# A nanobody against an ArsR family transcriptional regulator

The nanobody covers a surface of this ArsR family transcriptional regulator built mainly from beta strands, with helices and short loops around the rim. Every statement about binding here comes from a computed assessment of a modelled complex, so neither structures nor outcomes are measured.

Target sequence: MKGTPIMNQKELEHDEIKILQETLLAEDEYTDLSMLFKMFADPTRLRIFTILSHQTVCVDDLAEILGMTQSAVSHQLASLRKMNLVRSSKVGKNAYYQLADSHVMQIFSQALDHVKE

Starting nanobody: QVQLQESGGGLVQPGGSLRLSCAASGDISSIDAVGWYRQAPGHQRELVAVKFFINGEIYTESVKGRFTISRDNARKMVYLQMNSLKPEDTAVYYCNAQTDFTGGDPDDDYEYWGQGTQVTVSS

Structure prediction before any mutation:
């Protein structure tokens, strides 16, 4: 009999497997990418992203919109800023926060689109 | 390094309009906000308008409904359309750009200014 190999055989050639192995990222790049997605995996942060996807706001306004204390919102924003998910600008005495760039906006928007069907 | 150059200032009668332009050059990929400020003789520089890269605009109260900030990313231009001009709008207008500032401590390296353009509103 030969015509149906066992299901655990590889369909790719050995050199094709080696080429694909070489496309893997460095280990610290996977750590960084994993941490990025972990930052999105939080309902409070997703609410912040929802607001910032529509409007750049200061901490006081964001706290009022979300029904949170300024301290709690500031803590969340500090964590997001360390991960380059938000950025801030100073206007007068207030710091205004926006999503860090168009990539962050695209990641959030595509994830939201996927979930909403 | 970001470099900013304003143009479009001049003399105009009350009720008139002007459009200020600001050309940005250098490392502009990291600009998070652009704005216009003005300084009249004997006064401190004051905010006129700010436009954030992702979304949102801020206007000082005295110019709301009369001035509009806009941005053309393809041309690397920032504009200020000034309508219904009043004598109190007379000032040197400065273009401003900001990159992200670190933590709670502002860093002057995050902010860039143009040389200014004179706007004079007089009959």
């Amino acid at each position: 009999m030969k015509g149906t190999p066992i299901m655990n055989q590889k369909e790719l050639e050995h050199d094709e497997i080696k080429i694909l192995q070489e496309t893997l990222l460095a280990e610290d790049e996977y750590t960084d990418l994993s941490m990025l997605f972990k930052m999105f995996a939080d309902p409070t942060r997703l609410r912040i992203f929802t607001i910032l996807s529509h409007q750049t706001v200061c901490v006081d306004d964001l706290a009022e919109i979300l029904g949170m204390t300024q301290s709690a919102v500031s803590h969340q924003l500090a964590s997001l800023r360390k991960m380059n998910l938000v950025r801030s600008s100073k206007v007068g005495k207030n710091a205004y926060y926006q999503l860090a760039d168009s990539h962050v906006m695209q990641i959030f928007s595509q994830a939201l689109d996927h979930v909403k069907e | 390094q970001v470099q900013l150059q304003e143009s479009g200032g001049g003399l105009v009668q009350p009720g008139g309009s002007l459009r200020l332009s600001c050309a940005a050059s250098g490392d502009i990929s990291s600009i998070d906000a652009v704005g216009w400020y003005r300084q009249a003789p004997g006064h401190q520089r004051e905010l006129v308008a700010v436009k954030f890269f992702i979304n949102g605009e801020i206007y000082t109260e005295s110019v709301k409904g009369r001035f509009t900030i806009s941005r053309d990313n393809a041309r690397k231009m920032v504009y200020l359309q000034m309508n219904s001009l009043k004598p109190e709008d007379t000032a040197v207008y400065y273009c401003n750009a900001q990159t992200d500032f670190t933590g709670g401590d502002p860093d002057d390296d995050y902010e860039y200014w143009g040389q200014g353009t004179q706007v004079t509103v007089s009959s």

Residues are numbered sequentially along each chain, not by an antibody scheme. All mutations are in the binder, and each mutant is compared with the parent, the best design so far.

At the start, the binder's CDR1 meets target Arg87 and Gln98. CDR2 lies across target Val91 and Tyr96, reaching Thr56 and Asp101, while CDR3 runs along target Ser88 to Lys90 and meets Arg81.

## The CDR2 tip and the neighboring loops

What does I54M do?

Prediction: The mutation is computed to be neutral. Methionine keeps isoleucine's contacts with target Gln98 and Asp101 and reaches farther, to Ser102 and Met105. However, binder Asp100 loses its salt bridge to target Arg81, and binder Phe101 leaves target Ser89 and Lys90. Gains and losses may cancel, and the parent stays.

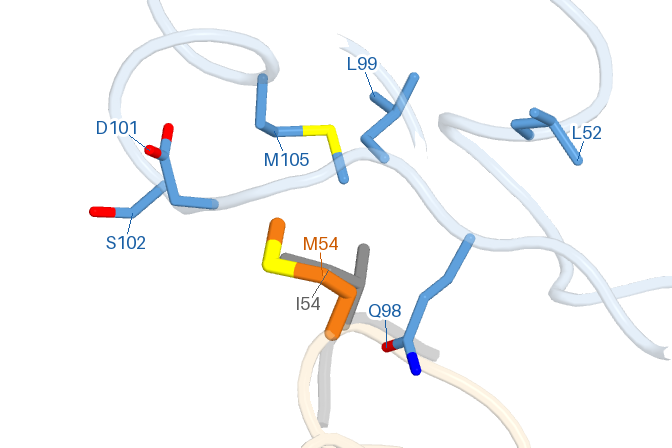
I54M near target Gln98, Asp101, Ser102 and Met105, with the old side chain gray, the new one orange and target residues blue. These views use one predicted model apiece and draw its polar contacts as dashes; the text goes by what most predictions agree on, which may be fewer bonds.

How does D32L + N55H + F101R fare?

Prediction: It is computed to be strongly unfavorable, and no reliable pose emerges. In the parent, binder Asp32 pairs with target Arg87, binder Asn55 hydrogen-bonds to the target backbone at Leu52, Ser53 and Thr56, and binder Phe101 rests on target Ser88 to Lys90. All three loops change together, so no single cause can be assigned.

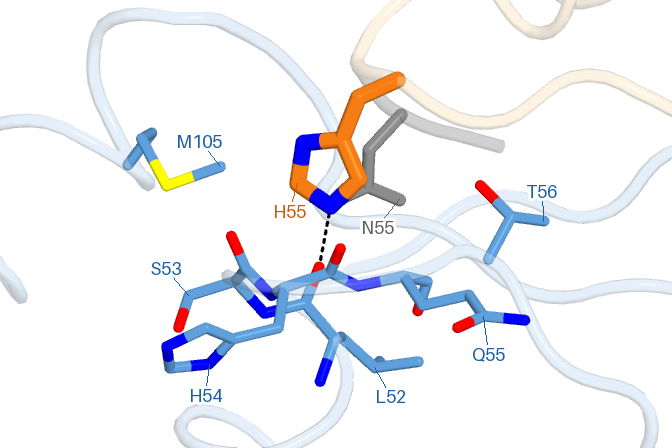
N55H beside target Leu52, Ser53, His54, Gln55 and Thr56.

What follows from T102I in CDR3?

Prediction: The computed outcome is essentially unchanged. Threonine only grazes target Arg81, whereas isoleucine packs against it. That extra contact with a flexible, charged side chain seems worth little, and the mutation is not kept.

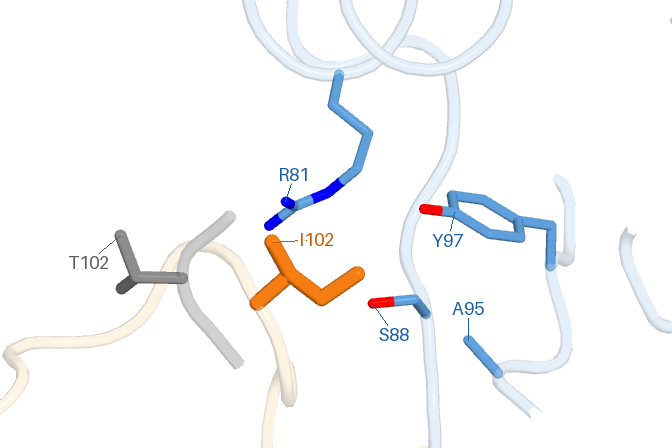
T102I near target Arg81 and Ser88.

What about I54F?

Prediction: This mutation is computed to be unfavorable, with no dependable placement of the binder. Isoleucine sits against target Gln98 and Asp101, where flexible methionine is also tolerated. A broad, rigid ring may be harder to fit there.

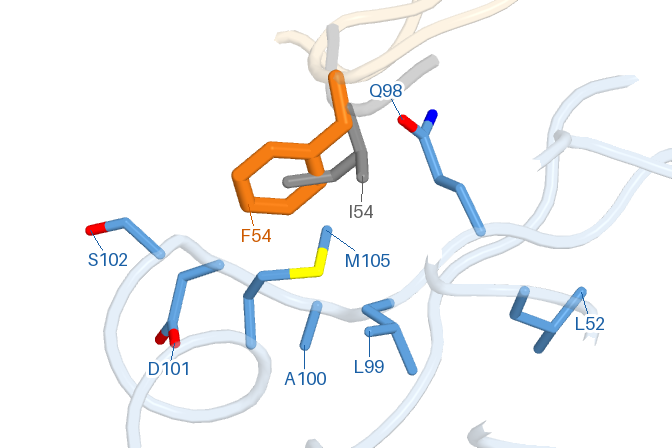
I54F among target Gln98, Leu99, Asp101 and Met105.

## Around target Arg87 and Gln98

What is the effect of D32A in CDR1?

Prediction: D32A is computed to be favorable and becomes the parent. Alanine gives up the salt bridge to target Arg87 but still packs against it and keeps the backbone hydrogen bond to target Gln98. Binder Ser30 gains a backbone hydrogen bond to target Arg87, and the binder's own Gln98 settles against target Ser89. A small side chain may let the loops reseat, which suggests the salt bridge is dispensable here.

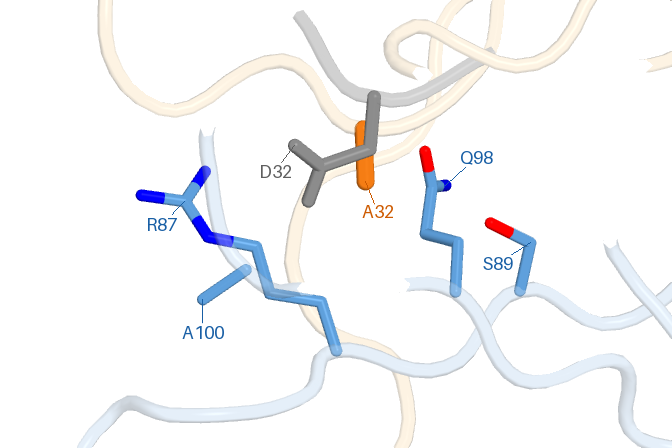
D32A beside target Arg87, Ser89 and Gln98.

How does A32D + F53S + I54M + T102G compare?

Prediction: The combination is computed to be favorable and is carried forward. Binder Asp32 returns without its salt bridge. Binder Ser53 adds a side-chain hydrogen bond to target Gln98, which phenylalanine cannot make, and binder Met54 extends to target Ser102 and Met105. Binder Gly102 gives up the hydrogen bonds that threonine makes to target Arg81 and Ser88 in the parent, while binder Asp109 gains a salt bridge to that arginine. The credit cannot be divided, and I54M alone was neutral in the starting design.

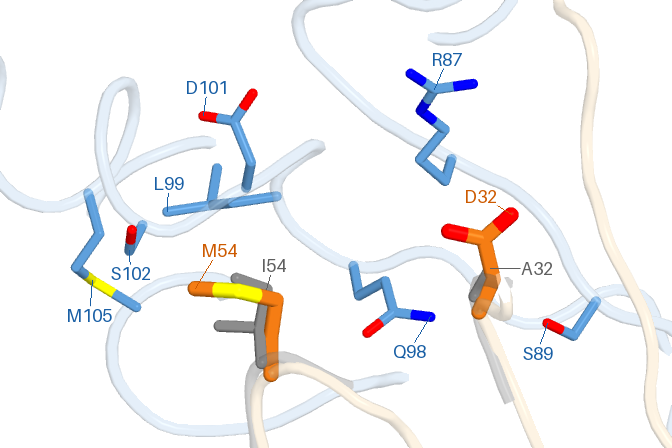
I54M and A32D with target Arg87, Gln98, Asp101 and Met105.

What happens with M54S?

Prediction: The change is computed to be unfavorable. Serine finds a hydrogen bond to target Thr56 but no longer reaches Asp101, Ser102 or Met105. Its neighbors loosen too: binder Ser53 loses its backbone bond to target Gln98, and binder Asn55 lets go of target Leu52 and Gln55. Taken with the earlier mutants, this suggests that position 54 needs a medium-sized, nonaromatic hydrophobic side chain to steady CDR2.

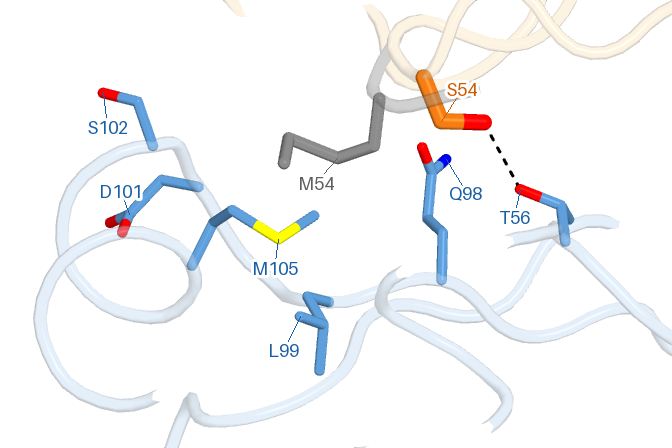
M54S near target Thr56, Gln98, Asp101 and Met105.

## The face of the target's strands

What comes of V50L + F52A + S53Y + P106M?

Prediction: This mutant is computed to be very unfavorable and has no trustworthy pose. In the parent, binder Val50 touches target Val91, binder Ser53 bonds to target Gln98, and binder Pro106 leans on target Arg81. Binder Phe52 spans target Thr56, Ser89, Val91 and Tyr96. Losing that ring is a plausible cause, though this mutant does not isolate it.

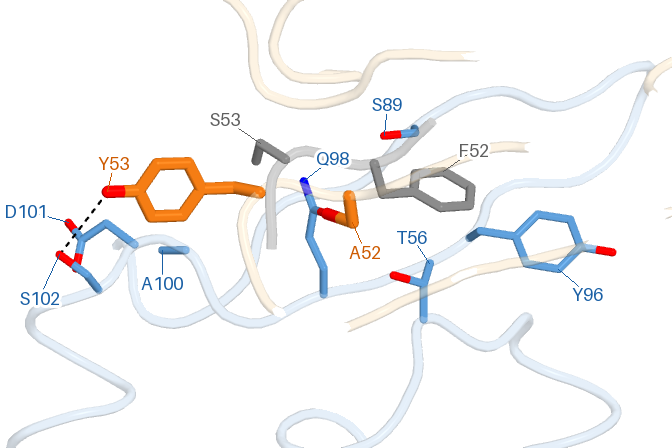
F52A and S53Y with target Thr56, Ser89, Tyr96 and Gln98.

How does S30G + G104E + D108N turn out?

Prediction: These mutations are together computed to be favorable, giving a new parent. Binder Gly30 makes a backbone hydrogen bond to target Arg87, where serine had no lasting contact, and binder Asp32 regains its salt bridge. Binder Phe101 now pairs backbone to backbone with target Ser88 and packs on Ser89.

Binder Glu104 loses glycine's backbone bond to target Arg81, binder Asp109 loses its salt bridge there, and binder position 108 has no steady contact before or after. The benefit may lie in how the loops sit along the strand, but no one mutation can claim it.

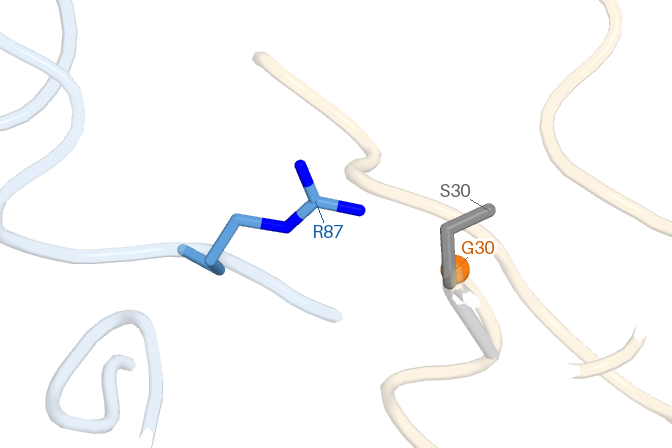
S30G beside target Arg87.

What does D32M + S53Q + F101N do?

Prediction: It is computed to be unfavorable. Binder Met32 packs on target Arg87 and Gln98 but cannot form a salt bridge, and binder Gln53 lacks serine's side-chain bond to target Gln98. Binder Asn101 abandons phenylalanine's place on target Ser88 to Lys90 and Ala95, along with the backbone pairing. New backbone bonds from CDR3 to target Asn84 and Arg87 apparently do not compensate.

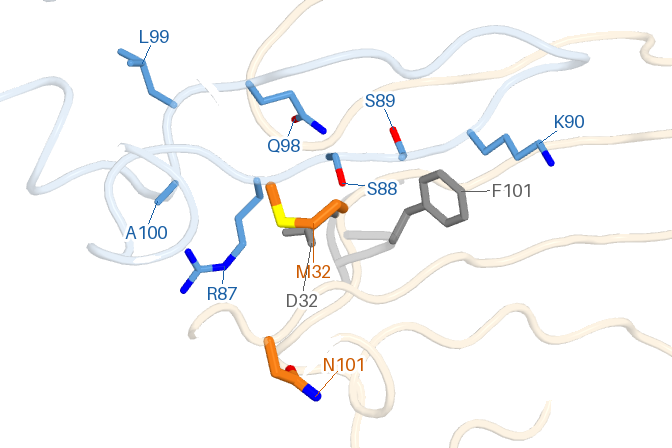
D32M and F101N with target Arg87, Ser88, Lys90 and Gln98.

And A33S + N55Q + T99G + Y110Q?

Prediction: Here the computed effect is unfavorable. Binder Ser33 gains a hydrogen bond to target Ser89, and binder Gln55 reaches the backbone of target Ser53 and His54 but loses asparagine's side-chain bonds to Thr56. Binder Gly99 drops a faint contact with target Ser88, and binder Gln110 loses tyrosine's packing on target Lys90. Binder Phe101 and Gly102 both lose their backbone bonds to target Ser88, which may outweigh the new polar contacts.

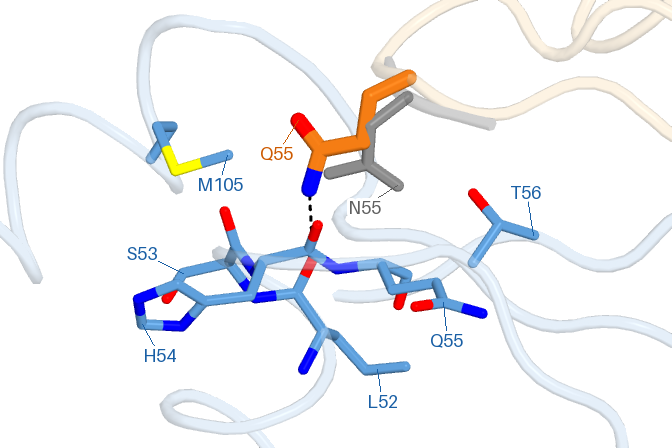
N55Q beside target Leu52, Ser53, His54, Gln55 and Thr56.

Where does F52Y + N55I + I58E + Y110W lead?

Prediction: The result is computed to be highly unfavorable, without a credible pose. Isoleucine at binder position 55 cannot make asparagine's side-chain hydrogen bonds, and glutamate at 58 puts a charge where isoleucine covers target Val91 and Tyr96. The binder's rings at 52 and 110 also grow. Any of these could contribute.

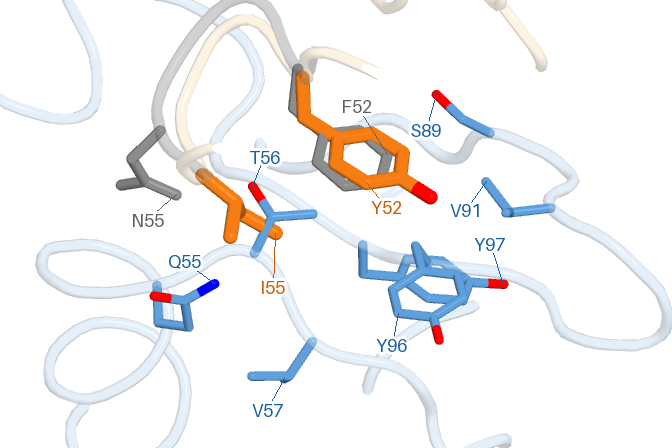
N55I and F52Y, laid onto the parent's pose, near target Gln55, Thr56, Val91 and Tyr96.

## CDR3 beside target Arg81 and Ser88

How does I58R + F101L + Y110E fare?

Prediction: The mutant is computed to be markedly unfavorable. Binder Arg58 hydrogen-bonds to target Tyr96 but leaves Val91. Binder Leu101 comes off the strand and only brushes target Arg81, while binder Glu110 loses the contact with target Lys90. CDR3 gains salt bridges to target Arg81 and Lys82, but these seem a poor exchange for strand contacts.

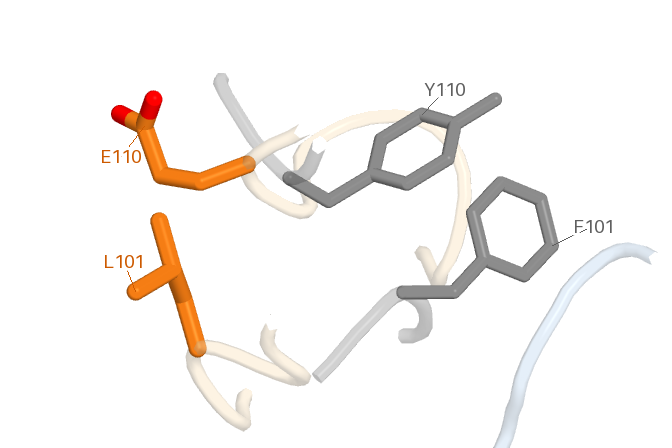
F101L and Y110E, with the parent laid onto the new pose and no target residue close enough to be drawn.

What about D32Y + D100L + F101Y + G103V?

Prediction: This set is computed to be strongly unfavorable, and its binding position is unresolved. It removes binder Asp32 and Asp100, the partners of target Arg87 and Arg81. Leucine also cannot replace aspartate's hydrogen bonds to target Ser88, and added bulk at binder positions 101 and 103 might crowd the strand.

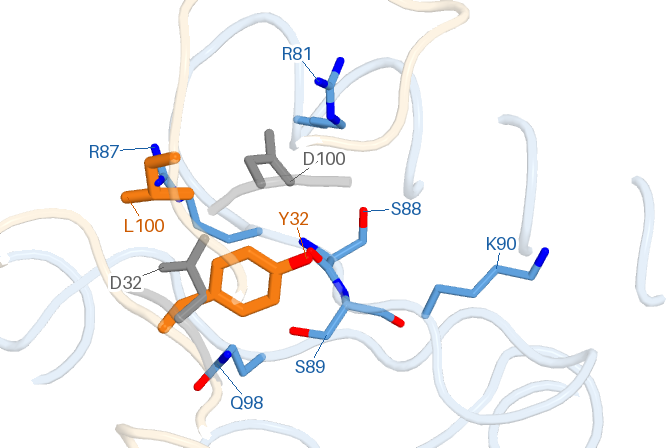
D100L and D32Y, laid onto the parent's pose, near target Arg81, Arg87 and Ser88.

What is the outcome of F52Y + F101R + G102Q?

Prediction: A large unfavorable change is computed, and the model settles on no firm pose. Both interface phenylalanines of the binder are replaced: one gains a hydroxyl near target Val91 and Tyr96, and the other becomes a positive charge near target Lys90. Glutamine may also restrict the loop where binder Gly102 bonds to target Ser88.

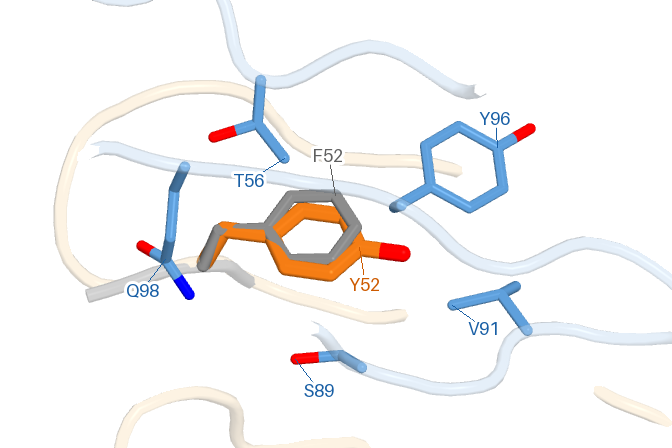
F52Y, laid onto the parent's pose, among target Thr56, Ser89, Val91 and Tyr96.

How does D32N + D100L + G102R compare?

Prediction: It too is computed to be very unfavorable, with no reliable complex. The binder loses two acidic side chains and gains an arginine close to target Arg81 and Arg87. Charge mismatch is a reasonable inference, although D32A shows that the acid at 32 is not always needed.

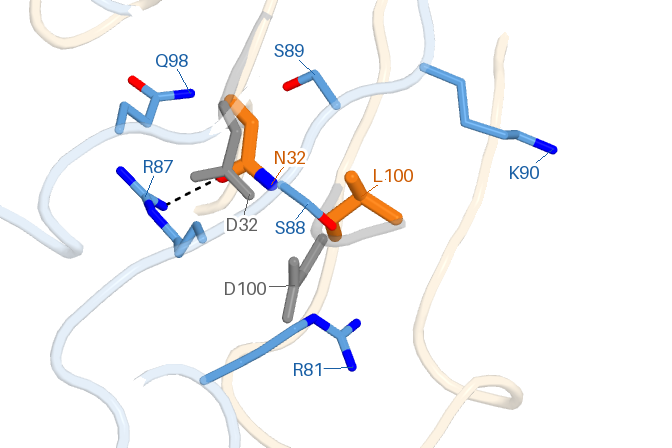
D32N and D100L near target Arg81, Arg87 and Ser88.

What happens with M54I + I58K + T99K + D100S?

Prediction: The combination is computed to be sharply unfavorable. Binder Ile54 falls short of target Leu99 and Met105, binder Lys58 still packs on target Val91 and Tyr96, and binder Lys99 makes no lasting contact. Binder Ser100 keeps a bond to the backbone of target Ser88 but loses the salt bridge to Arg81, which binder Asp109 takes up. Binder Phe101 loses its backbone pairing and its packing on target Ser89 and Lys90. Since isoleucine and methionine were comparable earlier, the CDR3 shift is the likelier explanation.

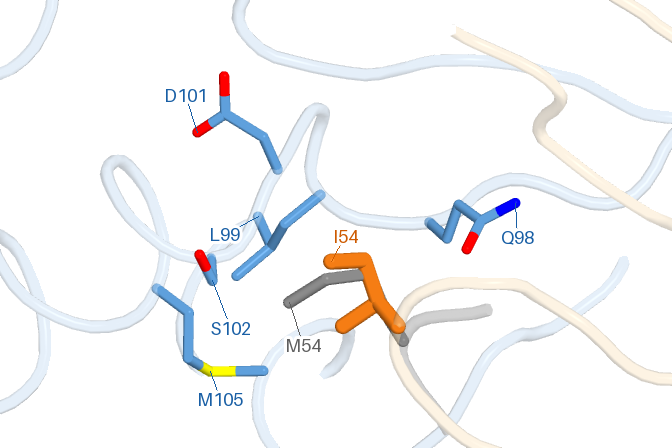
M54I near target Gln98, Leu99, Asp101 and Met105.

## The patch around target Val91 and Tyr96

What does D32E + F52T + T99D + F101N do?

Prediction: It is computed to be heavily unfavorable, and no convincing pose is found. Binder position 32 keeps its charge near target Arg87, and position 99 gains one near target Ser88. Small polar residues replace binder Phe52 and Phe101, probably removing much of the packing on the strands.

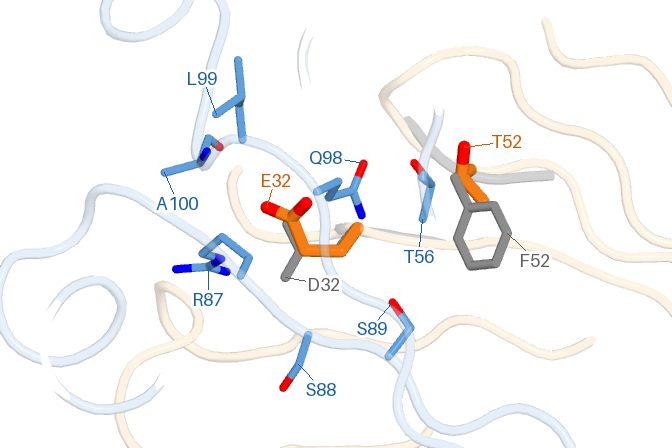
F52T and D32E, laid onto the parent's pose, near target Thr56, Arg87, Ser89 and Gln98.

What is the effect of F52Q?

Prediction: This single mutation is computed to be strongly unfavorable, leaving no dependable pose. Phenylalanine lays a flat, nonpolar face across target Thr56, Ser89, Val91 and Tyr96, which flexible, polar glutamine presumably cannot match. With nothing else changed, the loss can be assigned to binder position 52.

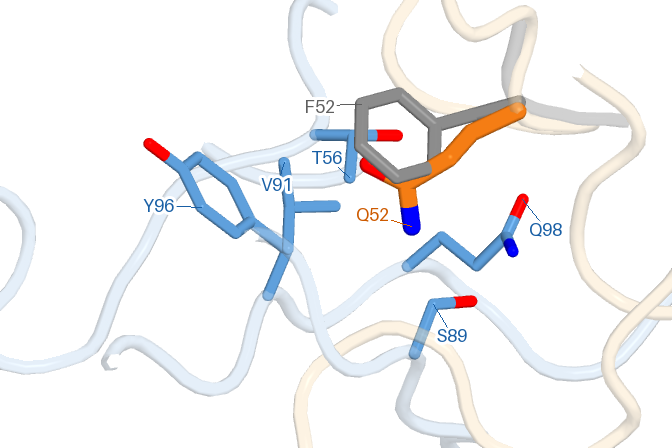
F52Q, laid onto the parent's pose, among target Thr56, Ser89, Val91 and Tyr96.

## The resulting design

The best design carries S30G + F53S + I54M + T102G + G104E + D108N relative to the start. It is computed to be far more favorable than the starting nanobody, though its modelled interface is only moderately certain.

Final nanobody: QVQLQESGGGLVQPGGSLRLSCAASGDISGIDAVGWYRQAPGHQRELVAVKFSMNGEIYTESVKGRFTISRDNARKMVYLQMNSLKPEDTAVYYCNAQTDFGGEDPDNDYEYWGQGTQVTVSS

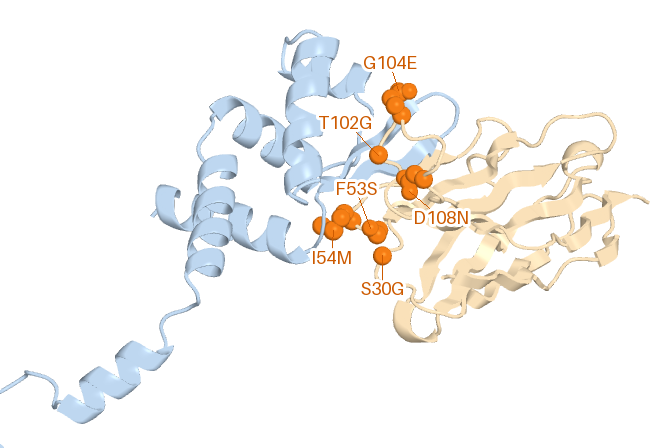
The whole final complex, with the target pale blue, the binder pale orange and side chains that differ from the start as orange spheres.

## What this target wants

The predictions favor nonpolar cover over target Val91 and Tyr96, centered on binder Phe52 and supported by Leu47, Val50 and Ile58. At the CDR2 tip, they favor methionine or isoleucine at binder position 54 over serine or phenylalanine. The best design flanks it with Ser53, bonding to target Gln98, and Asn55, bonding to target Leu52 and Thr56.

In CDR3, the predictions favor acidic binder Asp100 at target Arg81 and Ser88, aromatic Phe101 along the strand, and Tyr110 on target Lys90, with backbone bonds to target Ser88. This evidence is less direct, because those positions change only in combinations. Facing target Arg87, binder position 32 accepts alanine or aspartate.

The changes to avoid are polar replacements for the two phenylalanines, charges over the Val91 patch, added positive charge near the target's arginines, and peripheral salt bridges gained at the expense of strand contacts.